The problem at this site is to cover a largely nonpolar stretch of helix and loop while satisfying the charged side chains and exposed backbone groups scattered through it. The target is a SnoaL-like domain-containing protein from Cyanophyceae, and the binder is a nanobody. Nothing here is measured: the structures and all effects on binding are computed predictions.

Target sequence: MDPSPLFVTPETKQETILDIAKRLIAAVEANNIEEYITYFAPDGAYKIANNPPIIGPQAIKDFALPIMGMFSKVSHDVHNMWQVDDNTVTVELDVTYFRKDGKVFKFPCLNIIRFQGNKVQEYQAFLDANPAFS

Starting nanobody: QVQLVESGGGSVQAGGSLRLSCAASGSIFRILIMGWYRQAPGKQRELVAAIVPGGGADYADFVKGRFTISRDNAKNTVYLQMNSLKPEDTAVYYCKALLYTEEDRRRAYTYWGQGTQVTVSS

Numbering is sequential along each chain, with no antibody scheme applied. Substitutions are always in the binder, and each variant is compared with the incumbent, the best design so far.

The first variant is V52Y/R107W. Val52 in CDR2 rests on target Met70, and Arg107 in CDR3 lies against target Ile55. The calculation disfavors the pair and finds no reliable binding geometry. Either aromatic ring might be too bulky, but their effects cannot be separated.

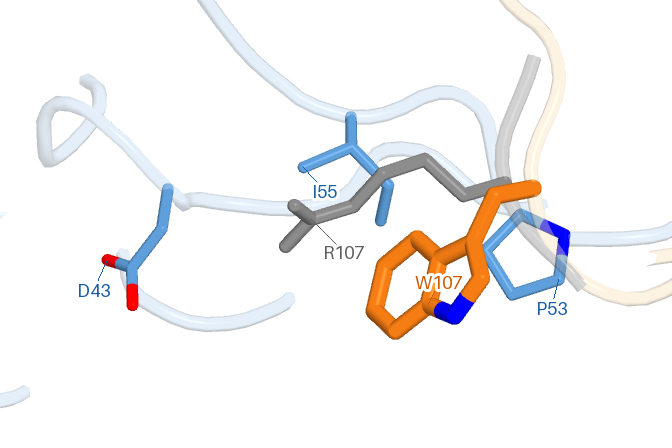
R107W laid onto the earlier pose near target Asp43, Pro53 and Ile55, with the old side chain gray, the new one orange and target residues blue. These views use one predicted model apiece and draw its polar contacts as dashes; only those that persist from model to model count as bonds in the text.

In A57Q/Y100H, binder Ala57 only grazes target Met70, while Tyr100 in CDR3 covers target Pro52 and Pro53 and hydrogen-bonds to their backbone. This variant is disfavored, and its placement is uncertain. Histidine may be too short to reproduce those bonds, although the glutamine could also be responsible.

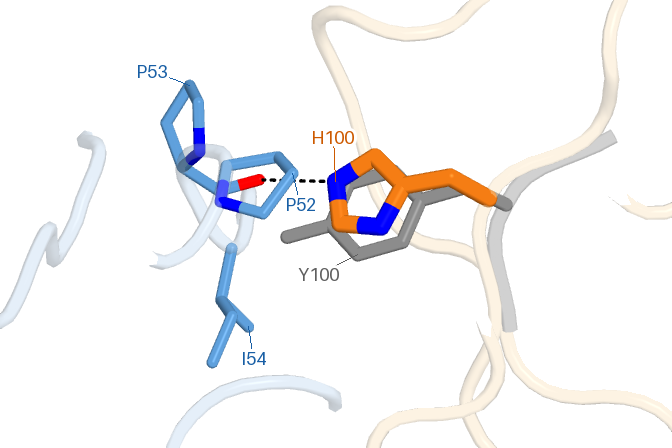
Y100H beside target Pro52, Pro53 and Ile54.

G56Y/Y100R replaces the same tyrosine along with CDR2's Gly56, which skims target Met70. The calculation rates it about level with the incumbent, which stays. The binder shifts: Tyr56 lies against target Arg99 and Asp101, hydrogen-bonding to the latter, and Arg100 bonds to target Asn130. Binder Leu32 leaves target Ile54 and Phe63, binder Ile33 trades target Pro66 for Phe133, and framework residues reach target Asp62 and Leu65. Gains and losses apparently cancel.

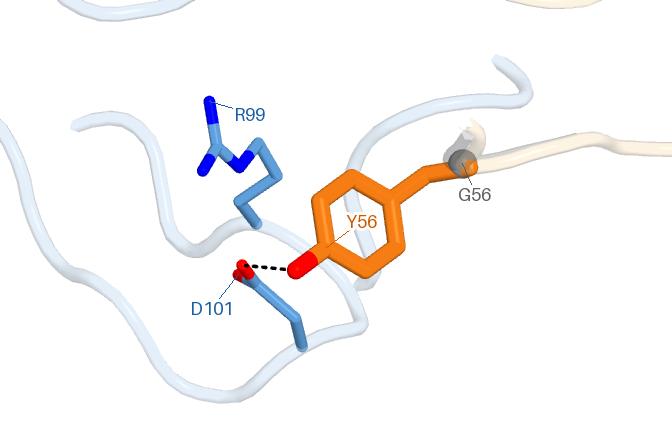
G56Y near target Arg99 and Asp101, with the old binder laid onto the new pose.

L98F alters a CDR3 leucine that sits on target Phe63. It is favored by the calculation and becomes the incumbent. The phenylalanine keeps that contact and extends to target Ile54, Ala59 and Asp62. Broader nonpolar coverage seems to outweigh the loss of a salt bridge between binder Lys96 and target Asp62.

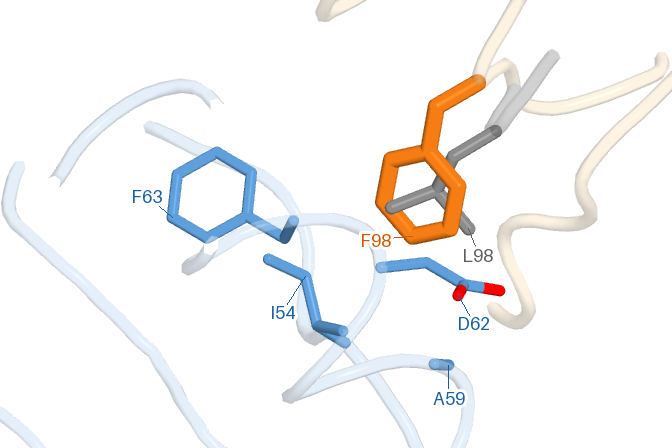
L98F among target Ile54, Ala59, Asp62 and Phe63.

F29T/A57K changes two peripheral residues, Phe29 in CDR1 and Ala57 in CDR2, which brush target Pro52 and Met70 respectively. The calculation strongly disfavors it and cannot place the binder with confidence. Such faint contacts do not explain so large a setback.

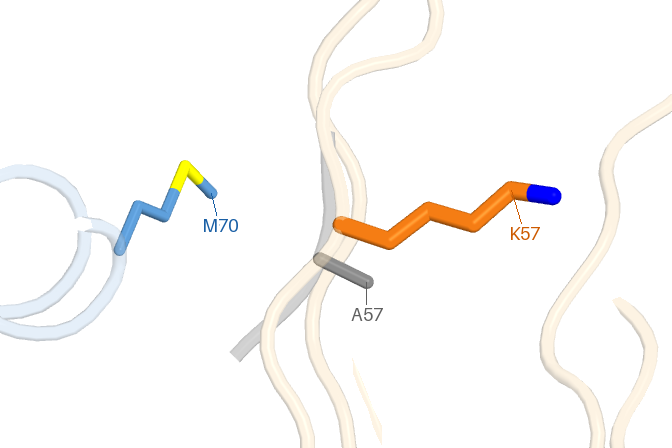
A57K beside target Met70.

Leu32 in CDR1 nestles against target Ile54 and Phe63, and L32F puts a ring there. The substitution is heavily disfavored, leaving no dependable pose. Since phenylalanine is also hydrophobic, shape is the likely problem, perhaps because binder Phe98 already leans on the same target residues.

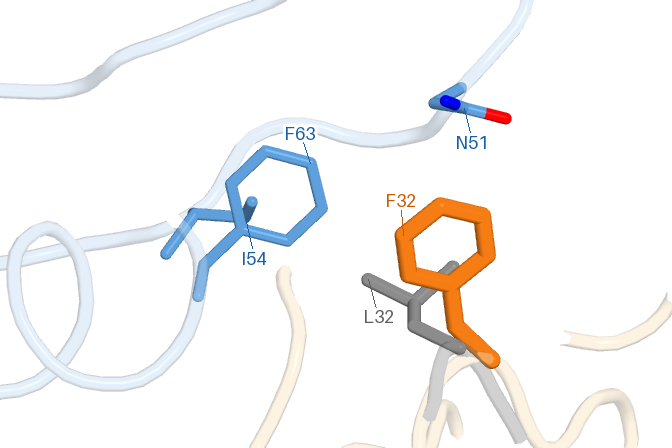
L32F near target Asn51, Ile54 and Phe63.

L32H offers the same Ile54 and Phe63 patch a smaller, polar ring. It too is strongly disfavored, with the docking unresolved. Both results suggest that a branched aliphatic side chain fits here better than a flat ring.

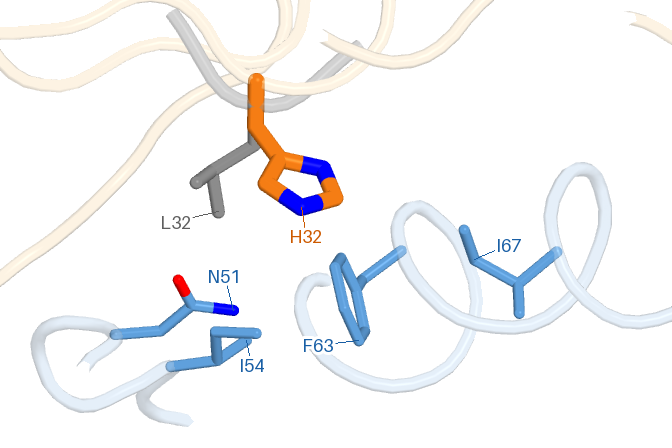
L32H laid onto the earlier pose near target Asn51, Ile54, Phe63 and Ile67.

G55W adds an indole at a CDR2 glycine that just reaches target Phe133. The calculation disfavors it by a wide margin, and no trustworthy complex emerges. There may be no room for the side chain, or the loop may need a backbone conformation that glycine adopts most easily.

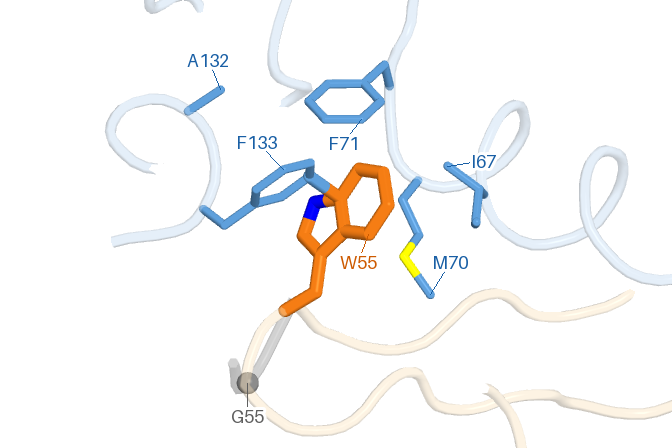
G55W near target Ile67, Met70, Phe71, Ala132 and Phe133.

R107N shortens the arginine lying along target Ile55. This change alone is strongly disfavored and leaves the binding mode uncertain. Arginine's long aliphatic stem can cover an isoleucine, which the short, polar asparagine probably cannot.

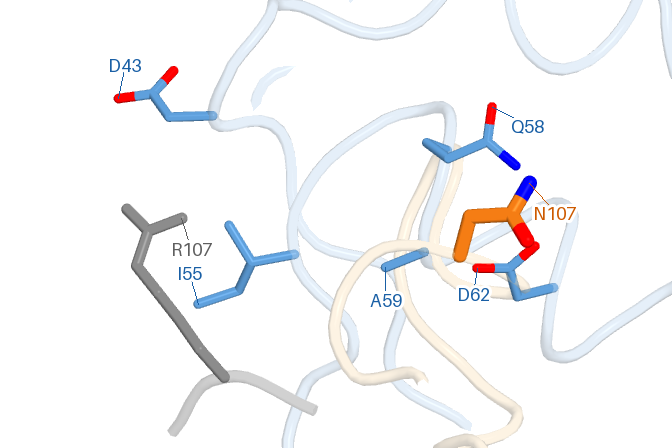
R107N laid onto the earlier pose near target Asp43, Ile55, Gln58, Ala59 and Asp62.

A50E/G55R introduces charges in CDR2, where Ala50 now only grazes target Pro66 and Met70, and Gly55 grazes target Phe133. The pair is sharply disfavored, without a credible pose. Burying either charge against nonpolar surface could be costly, and any side chain at position 55 may be a problem.

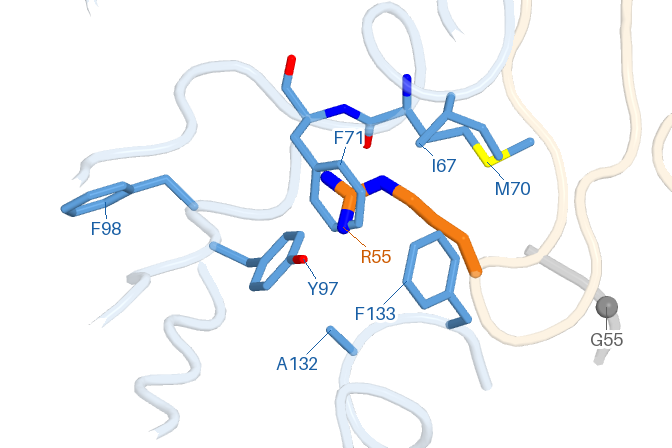
G55R laid onto the earlier pose near target Ile67, Met70, Phe71 and Phe133.

Next comes G56L/R106S. In the incumbent, Gly56 forms a backbone-to-backbone hydrogen bond with target Phe133, and Arg106 in CDR3 lightly touches target Pro53 and Ile55. The calculation strongly favors this variant, and both substitutions carry forward. Leu56 keeps the hydrogen bond and settles against target Met70, Phe71, Arg99 and Phe133. Ser106 remains marginal, and binder Arg30 stops resting on target Pro52. Filling a mostly hydrophobic recess is a plausible explanation, though the serine's share is not isolated.

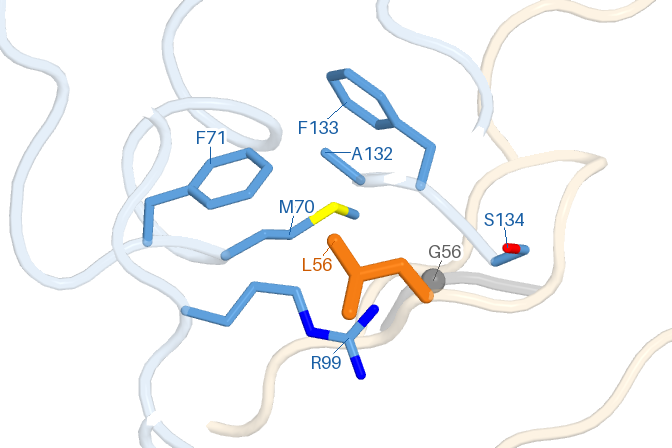
G56L among target Met70, Phe71, Arg99 and Phe133.

L32D/F98W changes both binder residues on target Ile54 and Phe63, of which Phe98 also reaches Ala59 and Asp62. It is strongly disfavored. Asp32 retains only a glancing contact with Phe63, while Trp98 holds Ile54 and Phe63 but loses Ala59 and Asp62. A carboxylate beside nonpolar residues and an oversized ring could each contribute.

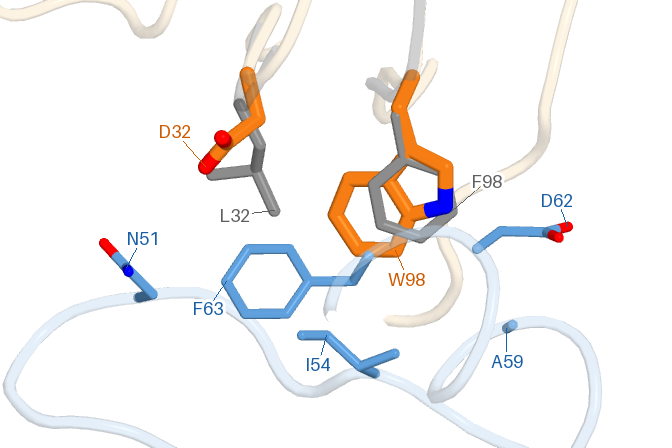
F98W and L32D near target Asn51, Ile54, Ala59, Asp62 and Phe63.

T110N replaces the CDR3 threonine that hydrogen-bonds to target Asp62. The calculation comes out heavily against it. Asn110 makes no persistent target contact, and binder Ile33 slips off target Pro66. Asparagine can also donate hydrogen bonds, so the position of threonine's hydroxyl seems to matter more than polarity alone.

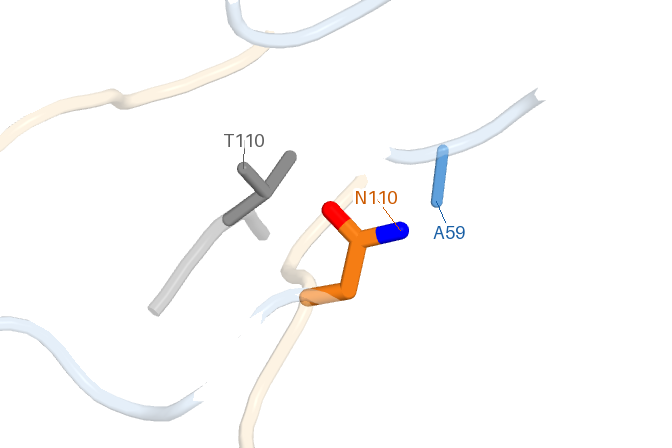
T110N near target Ala59, with the old binder laid onto the new pose.

L56Y enlarges the leucine seated against target Met70, Phe71, Arg99 and Phe133. Compared with the incumbent, it is strongly disfavored. Tyrosine preserves the backbone bond and the other packing but misses Phe71, suggesting that leucine fits the recess better. The earlier neutral result with Tyr56 was against glycine, with a second substitution and a shifted pose.

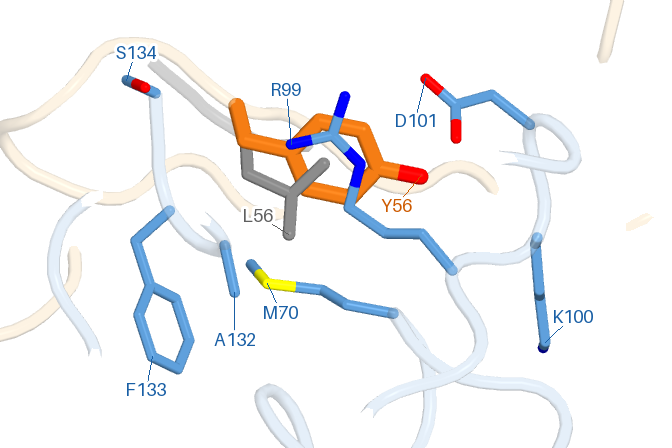
L56Y near target Met70, Arg99 and Phe133.

In I51E/R107Y, CDR2's Ile51 has only a faint contact with target Met70, and Arg107 covers target Ile55. The variant is disfavored by a large margin. Glu51 and Tyr107 keep those same contacts, so the interface offers little explanation. Position 51 usually points into a nanobody's core, where a charge could be disruptive.

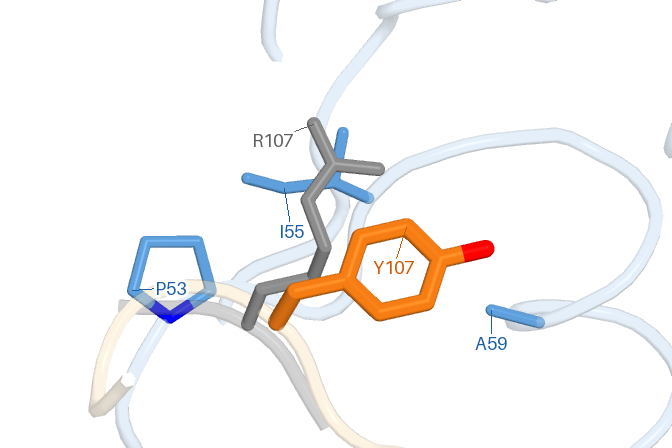
R107Y near target Pro53, Ile55 and Ala59.

I33M lengthens a CDR1 side chain that sits on target Pro66 and Ile67. The calculation disfavors it, although methionine retains both contacts and adds target Phe63. The contacts do not account for this; the flexible chain may simply fit less snugly than a rigid, branched one.

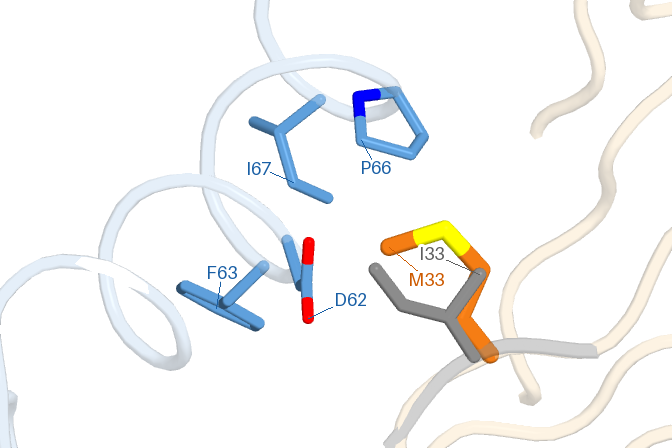
I33M near target Asp62, Phe63, Pro66 and Ile67.

F29Y adds a hydroxyl to binder Phe29, which now rests on target Pro52. The calculation is essentially indifferent, and the incumbent stays. Tyr29 makes the same contact, and its hydroxyl appears to find no partner on the target.

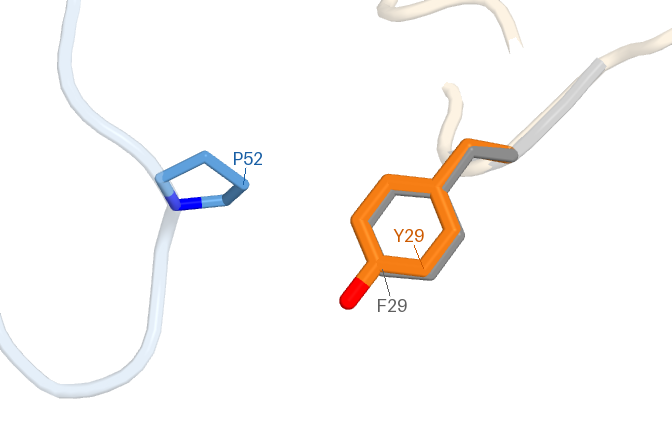
F29Y beside target Pro52.

The best design overall combines G56L/L98F/R106S. It is strongly favored over the starting nanobody, and its interface is predicted with confidence.

Final nanobody: QVQLVESGGGSVQAGGSLRLSCAASGSIFRILIMGWYRQAPGKQRELVAAIVPGGLADYADFVKGRFTISRDNAKNTVYLQMNSLKPEDTAVYYCKAFLYTEEDRSRAYTYWGQGTQVTVSS

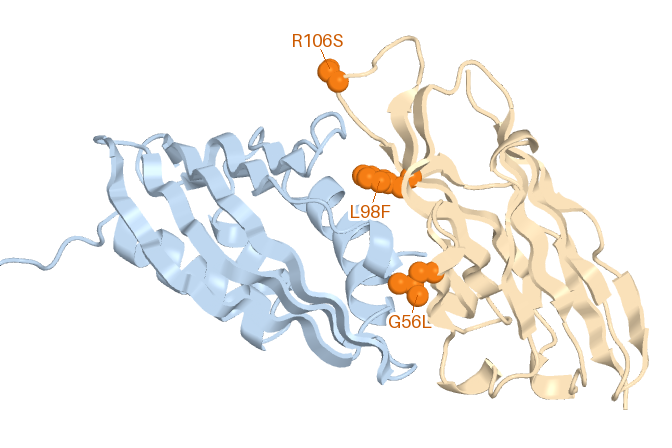
The final complex, with the target pale blue, the binder pale orange and side chains that differ from the start as orange spheres.

On this target, the predictions favor close-fitting hydrophobic side chains on two patches. Target Ile54 and Phe63 are best covered by binder Leu32 and Phe98, with Ile33 on neighboring Pro66 and Ile67. The recess formed by target Met70, Phe71, Arg99 and Phe133 prefers leucine at binder position 56, with its backbone bond intact and Val52 alongside.

Around these patches, the predictions favor keeping binder Thr110 bonded to target Asp62, Arg107 along target Ile55, and glycine at position 55. Either phenylalanine or tyrosine serves at binder position 29. Binder Tyr100 holds target Pro52 and Pro53, though it was never changed alone. The modelled bonds from binder Arg30 to target Asn50 and Asn51, and the salt bridge from binder Asp58 to target Lys100, remain untested. The calculation argues against rings at binder position 32, methionine at 33, tryptophan at 55, tyrosine in place of Leu56, and asparagine at 107 or 110. Charges beside the nonpolar patches also look unfavorable, though that evidence comes only from paired substitutions.